# Designing a minibinder for a cyanobacterial DUF1795 protein

The target is a DUF1795 domain-containing protein from Cyanobacteriota. Its site combines strands bearing nonpolar and aromatic side chains with loops rich in polar and charged ones.

Target sequence: MAYWSKFTYEKSTYIIDLDTISAFSSELGNKRITFWLPNSSQPIILNPQGNQEAYKQVLDYLKKTIDRNSKGSWIKINYDRKEFAIDLSRISFFACEQNGRLISFCLPDSATNIILMREGNSDDYQKILDYIKNTTGHSLL

Starting binder: SRELKKEYDRFFDELARAASKYQNSDDPKDRRKFKVAEKYALILMANGGKGVVELYRRFLRELNQ

Predicted structure:
Amino acid sequence: MAYWSKFTYEKSTYIIDLDTISAFSSELGNKRITFWLPNSSQPIILNPQGNQEAYKQVLDYLKKTIDRNSKGSWIKINYDRKEFAIDLSRISFFACEQNGRLISFCLPDSATNIILMREGNSDDYQKILDYIKNTTGHSLL
Amino acid sequence: SRELKKEYDRFFDELARAASKYQNSDDPKDRRKFKVAEKYALILMANGGKGVVELYRRFLRELNQ
Repeated sequence: MAYWSKFTYEKSTYIIDLDTISAFSSELGNKRITFWLPNSSQPIILNPQGNQEAYKQVLDYLKKTIDRNSKGSWIKINYDRKEFAIDLSRISFFACEQNGRLISFCLPDSATNIILMREGNSDDYQKILDYIKNTTGHSLL
Repeated sequence: SRELKKEYDRFFDELARAASKYQNSDDPKDRRKFKVAEKYALILMANGGKGVVELYRRFLRELNQ
């Protein structure tokens, strides 16, 4: 299944299968949406004013995909002053500190490490643990 | 040993405090401190606690630069 979107961005026409995108982010205090093209690590940064058509299409995709969450693999977290929407099914490994105080993983198409402290990010930490157990049958702890 | 476990646990407590305190600040000095906490969290995971006392002292020095 695919979700093809067509828009102009920085004077180029893009046709993108949004179902291949592993993560979207926005900064707290503004509404820009960032995502990374697969295998290129090239960021697309959509401003609601300056990239209105693309922004609306991506926002509609996020609402349709994440709000429905039909795969059960999308989460939203706050990290490093950004809100992320992440498809956990695209993450190849999760690492856990030996006493369970920290879970880490990397977004596959960006240079972003996500480090969730049990005590500092407890709700999001628990979401990751639940996903791993429900999906793989293994407990990370 | 019990002493090494106490030092390891103390280090992680300080890492969690630093990460929580600095993660959402707009101050460039705090942004740097958050990145220091990220760095040492990854190092400590990779080391499994070996050299924890020295790593903790290095963390505090970098954190307060």

The target's strands present Tyr79, Leu102, Ile115 and Met117, while its loops supply Asp80, Arg81, Glu97 to Asn99, Arg101 and Glu119 to Asn121. The helical binder has 65 residues, so every higher residue number below belongs to the target. All structures and binding outcomes here are computed predictions, not measurements.

## Step 1: Phe12 to Gln, Gly48 to Met

Problem: What affinity change is expected from this pair?

Solution: None to speak of, so the starting design stays. Gln12 trades packing against Glu97 and Leu102 for hydrogen bonds to Glu97 and Asn99, perhaps an even exchange. Met48, in a loop, makes no lasting contact.

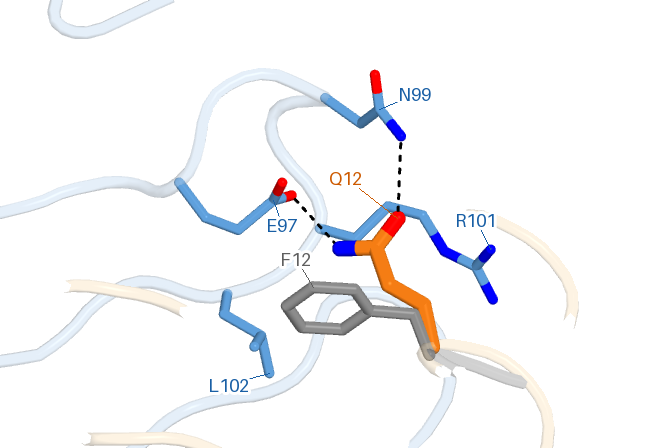
Phe12 to Gln near Glu97, Asn99 and Leu102, with the old side chain gray, the new orange and target residues blue. Only one of the repeated predictions is pictured each time, with dashes for its possible hydrogen bonds; a bond that most other predictions lack is treated as absent in the text.

## Step 2: Ala41 to Arg, Leu42 to Lys

Problem: Would this variant bind better or worse than the starting design?

Solution: Far worse, by prediction. In helix 2, Ala41 grazes Leu102 and Met117, and Leu42 rests on Ile115. The variant cannot be placed reliably; long, charged side chains probably suit this nonpolar patch poorly.

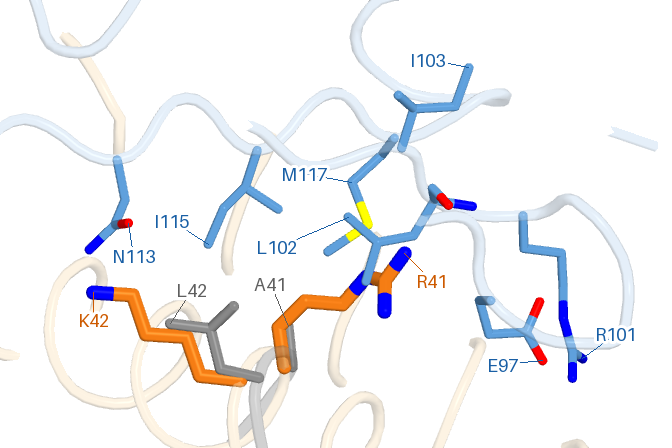
Ala41 to Arg and Leu42 to Lys, overlaid on the earlier pose near Leu102, Ile115 and Met117.

## Step 3: Lys5 to Gln, Asp9 to Asn

Problem: Does predicted binding rise after these substitutions?

Solution: Yes, and both are kept. In helix 1, Gln5 hydrogen-bonds to Gln98 where lysine had no regular partner, and Asn9 replaces a salt bridge to Arg101 with a hydrogen bond to Asn99. The new bonds to this polar loop may help, though neither substitution is tested alone.

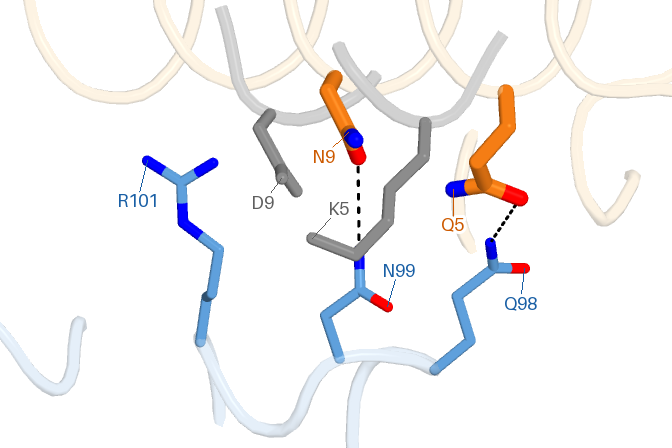
Lys5 to Gln and Asp9 to Asn beside Gln98, Asn99 and Arg101.

## Step 4: Phe12 to Met, Asn24 to Lys, Ala37 to Ser, Glu38 to Thr

Problem: Is this a stronger or weaker binder than the best design so far?

Solution: A stronger one in the model, and all four carry forward. Lys24 adds a backbone hydrogen bond with Arg81, while Gln23 and Arg31 gain bonds to Asp80's backbone. These may outweigh Met12 losing Leu102 and Met117, and Thr38 losing the Tyr79 hydrogen bond. Ser37 stays unengaged, and no single substitution can take the credit.

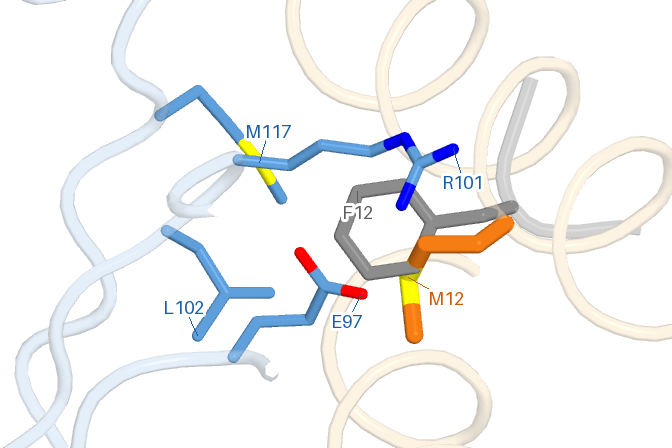
Phe12 to Met among Glu97, Arg101, Leu102 and Met117.

## Step 5: Ala41 to Lys

Problem: Would lysine here hurt the binder's grip?

Solution: Yes, predicted binding weakens sharply, and no dependable complex emerges. Alanine sits just against Leu102 and Met117, where there is probably little room for a long side chain.

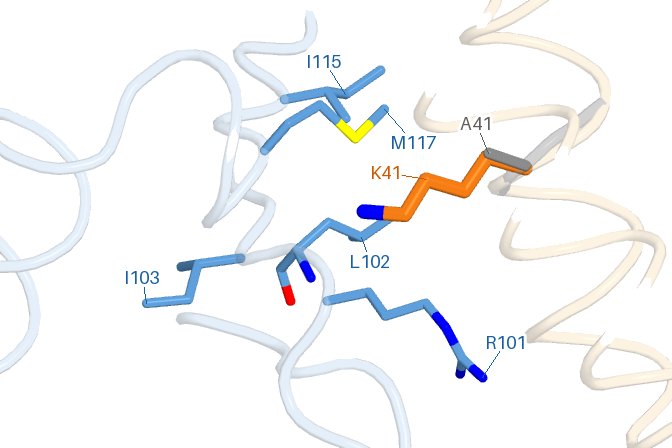
Ala41 to Lys, overlaid on the earlier pose near Leu102 and Met117.

## Step 6: Gln5 to Leu, Arg31 to Ala

Problem: How is affinity expected to change?

Solution: A decrease is predicted. Leu5 cannot hydrogen-bond to Gln98, and Ala31 in helix 2 gives up arginine's salt bridge and hydrogen bond with Asp80. Removing a positive charge near Arg81 and Lys82 apparently does not compensate.

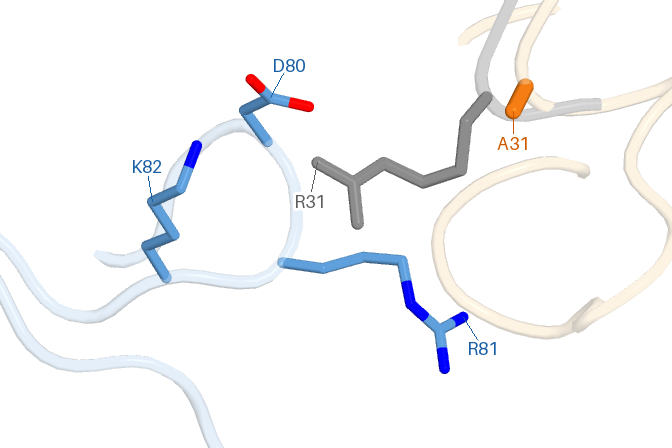
Arg31 to Ala beside Asp80, Arg81 and Lys82.

## Step 7: Asp13 to Glu, Gln23 to Phe

Problem: Would this helix 1 variant bind the target better or worse than the best design so far?

Solution: Far worse in the prediction, with no trustworthy placement. Asp13 normally pairs with Arg101, and Gln23 bonds to Asp80's backbone. A phenyl ring cannot make that bond, although the longer glutamate may also contribute.

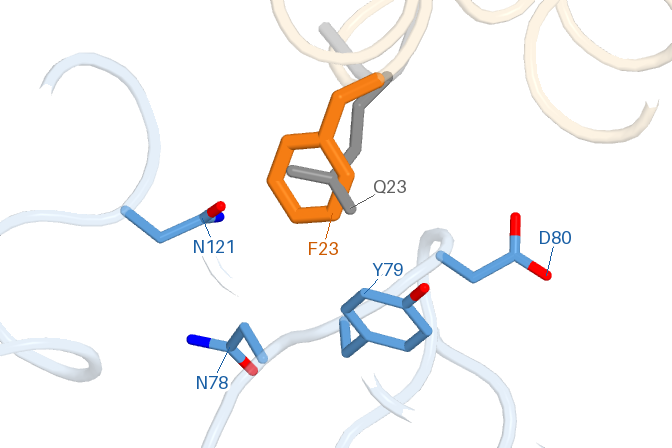
Gln23 to Phe near Tyr79, Asp80 and Asn121.

## Step 8: Tyr8 to Arg

Problem: Does binding rise with arginine at this helix 1 position?

Solution: No, modelled binding falls steeply. Tyr8 hydrogen-bonds to Glu97 and lies against Glu97 and Gln98, whereas arginine only brushes Gln98. The ring's fit seems to matter more than a charge complementary to Glu97.

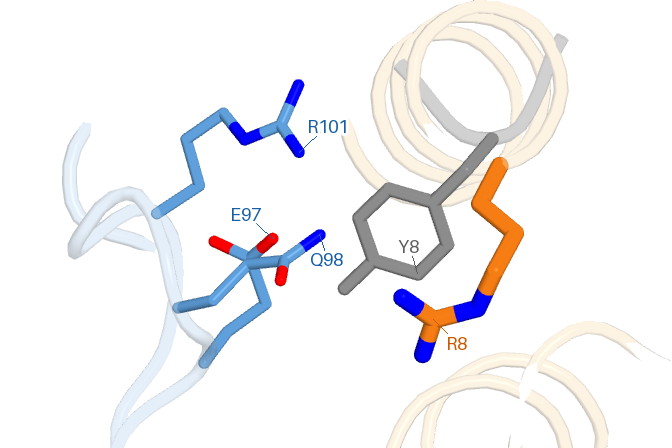
Tyr8 to Arg beside Glu97, Gln98 and Arg101.

## Step 9: Asn9 to Ser

Problem: Does serine make a stronger binder or a weaker one?

Solution: Neither; predicted binding is equivalent, and Asn9 stays. The shorter serine loses hydrogen bonds to Asn99 and Arg101. They may matter little, or a new bond from Ser20 to Gly120's backbone may offset them.

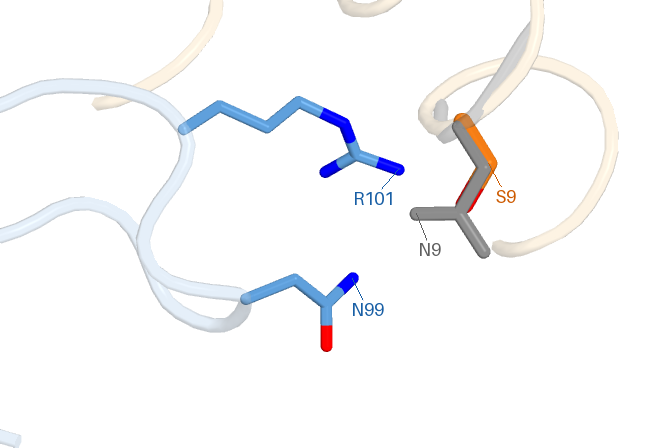
Asn9 to Ser near Asn99 and Arg101.

## Step 10: Gln5 to Glu, Asp13 to Ala, Lys35 to Arg, Thr38 to Glu

Problem: Would these substitutions loosen the binder's hold?

Solution: No, binding is expected to hold steady, and none is kept. Glu5 loses the Gln98 hydrogen bond and Ala13 the Arg101 salt bridge, but Arg35 preserves a bridge to Asp80 and Glu38 regains the Tyr79 bond. Gains and losses may cancel.

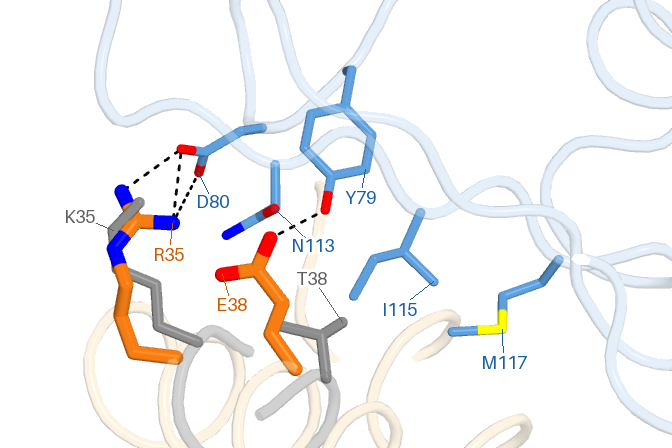
Thr38 to Glu and Lys35 to Arg near Tyr79, Asp80 and Ile115.

## Step 11: Ala41 to Met

Problem: What affinity change is expected with methionine?

Solution: A large decrease. Met41 presses against Leu102 and Ile115, yet Gln5, Tyr8 and Asn9 lose contacts with Gln98 or Asn99. Given the arginine and lysine results, bulk itself is the likely trouble.

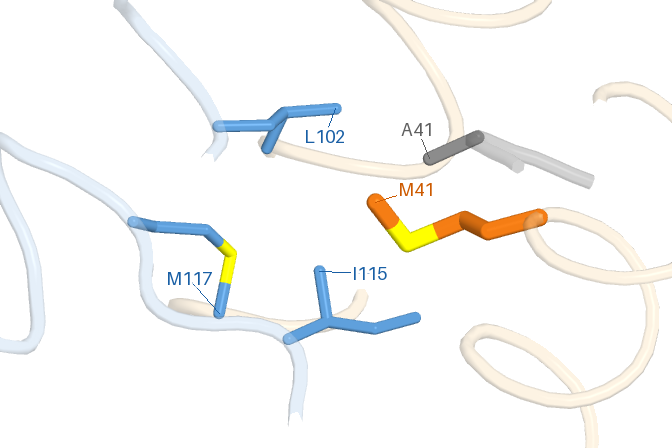
Ala41 to Met among Leu102, Ile115 and Met117.

## Step 12: Phe34 to Trp

Problem: Would this variant bind better or worse than the best design so far?

Solution: Better, by prediction, and Trp34 is kept. This helix 2 ring still lies against Tyr79 and Asp80, and its indole adds a hydrogen bond to Asp80 that phenylalanine cannot offer. Leu15, Ala19 and Gln23 gain packing, which may also help, although Gln5 and Asn9 lose hydrogen bonds.

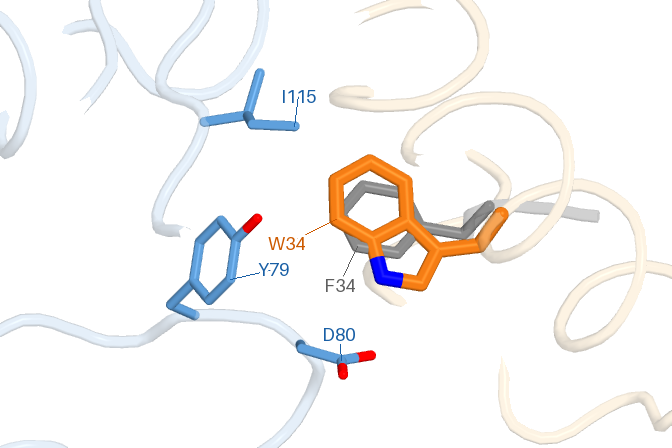
Phe34 to Trp beside Tyr79, Asp80 and Ile115.

## Step 13: Asn9 to Asp, Ile43 to Glu

Problem: Does binding rise with these added acids?

Solution: No, computed binding stays flat, and neither is kept. Position 9 only skims Asn99 and Arg101 either way, and position 43 in helix 2 has no persistent target contact.

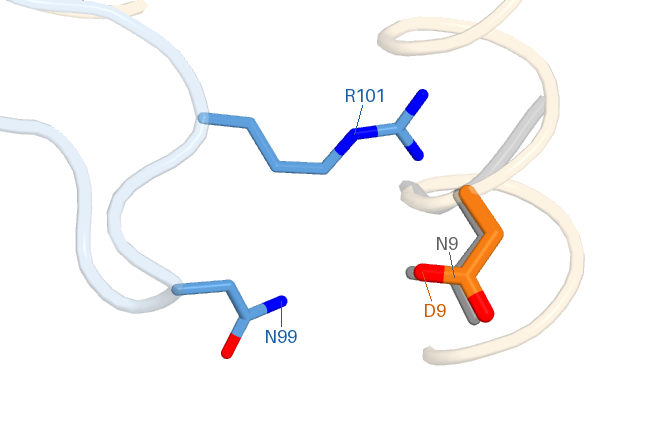
Asn9 to Asp near Asn99 and Arg101.

## Step 14: Tyr8 to Leu, Ala19 to Gly, Gln23 to Asn, Ser25 to Arg

Problem: Is this variant a stronger binder or a weaker one?

Solution: Much weaker in the model, with no reliable arrangement. Tyr8's hydrogen-bonding ring disappears, as does Ala19's methyl against Met117 and Gly120, and position 23 has less reach toward Asp80. Arg25 also adds positive charge near Arg81. Any of these could contribute.

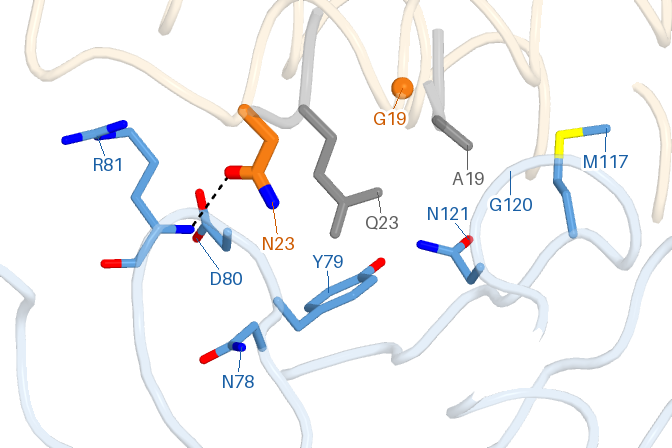
Gln23 to Asn and Ala19 to Gly near Tyr79, Asp80, Met117 and Gly120.

## Step 15: Asn9 to Asp, Ser20 to Val

Problem: Would this pair hurt the binder's grip?

Solution: Yes, predicted binding weakens. Asp9 is tolerated in step 13, which points to Val20 in helix 1. It leans on Glu119 while Ala19 loses Gly120, so a branched, nonpolar group may fit this loop poorly.

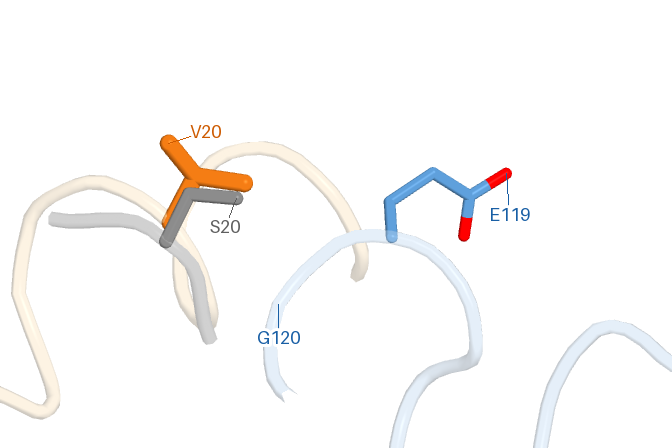
Ser20 to Val beside Glu119 and Gly120.

## Step 16: Gln23 to Ala

Problem: What is the expected effect on affinity?

Solution: A decrease. Glutamine nestles against Tyr79 and Asp80 and bonds to the latter's backbone, while alanine merely grazes Arg81. Both reach and the amide probably count.

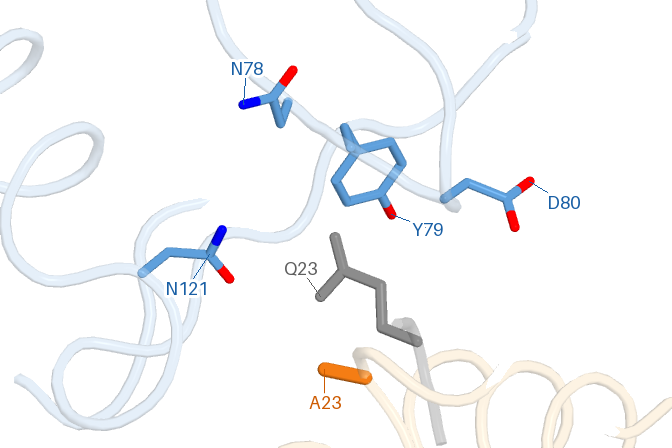
Gln23 to Ala near Tyr79 and Asp80.

## Step 17: Gln23 to Arg, Thr38 to Glu, Gly51 to Ala, Val52 to Ala

Problem: Would this variant bind better or worse?

Solution: Far worse, as modelled. Arg23 bonds to the backbone of Asn78 instead of Asp80, and Trp34 loses its packing against Asp80. Glu38 trades Ile115 for a Tyr79 hydrogen bond. Positions 51 and 52 lie off the interface, though effects on the fold cannot be excluded.

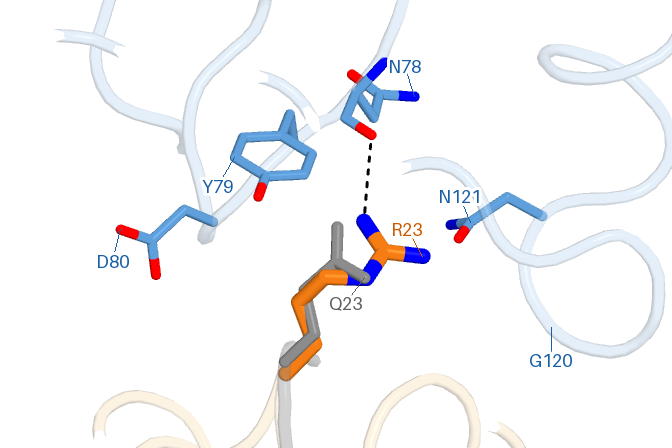
Gln23 to Arg near Asn78, Tyr79, Asp80 and Asn121.

## Step 18: Met12 to Asp, Ala19 to Ser

Problem: Does binding rise with these polar replacements?

Solution: No, predicted binding drops heavily, leaving the placement uncertain. Asp12 would put negative charge where methionine meets Glu97, and Ser19 a hydroxyl against Met117. Either could be costly.

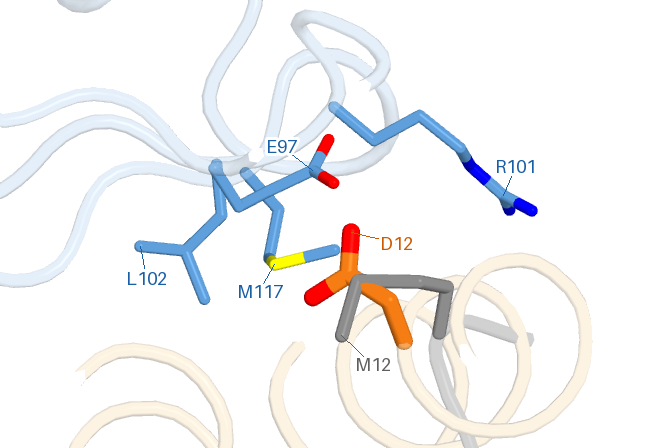
Met12 to Asp, overlaid on the earlier pose near Glu97 and Arg101.

## Step 19: Ser1 to Gly, Ala16 to Val

Problem: Does this pair make a stronger binder or a weaker one?

Solution: A much weaker one, by prediction. Position 1 makes no stable contact. In helix 1, Val16 presses on Arg101, Leu102 and Met117 where alanine hardly reaches the target, while Tyr8, Met12 and Leu15 lose contacts. The extra bulk may wedge the helix out of position.

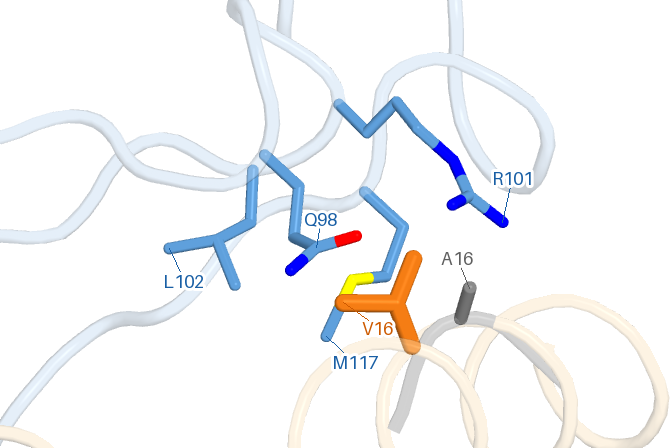
Ala16 to Val near Arg101, Leu102 and Met117, with the old binder overlaid on the new pose.

## What this target wants from a binder

The best design overall comes from step 12 and is predicted to bind far better than the start. It carries Gln5, Asn9, Met12, Lys24, Trp34, Ser37 and Thr38.

Final binder: SRELQKEYNRFMDELARAASKYQKSDDPKDRRKWKVSTKYALILMANGGKGVVELYRRFLRELNQ

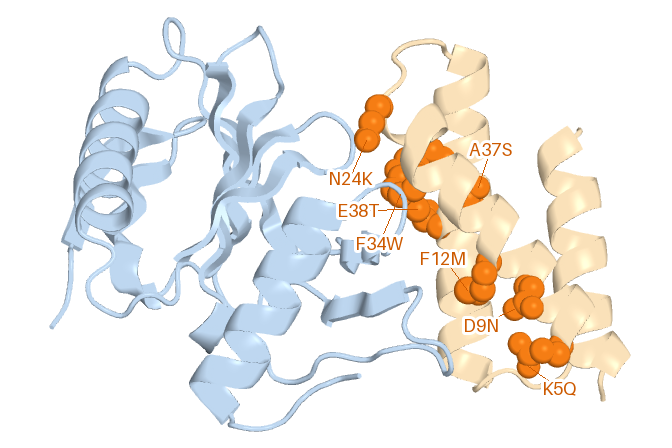
The final complex, with the target pale blue, the binder pale orange and side chains changed from the start as orange spheres.

The predictions favor aromatic side chains that also hydrogen-bond: Tyr8 at Glu97, and Trp34 at Tyr79 and Asp80. Around Asp80, they also favor glutamine at position 23 and probably arginine at 31. Between these anchors, the binder's Leu15, Ala19, Thr38, Leu42 and Met45 cover the nonpolar strands, while an uncharged side chain at 12 lies against Glu97 and Arg101. Position 9 accepts several small polar residues.

The predictions disfavor bulk at position 41, and probably at 16 and 20, even when it adds contacts. They also argue against trading away Tyr8's ring or Gln23's amide and, less certainly, against negative charge at 12 or positive charge at 42.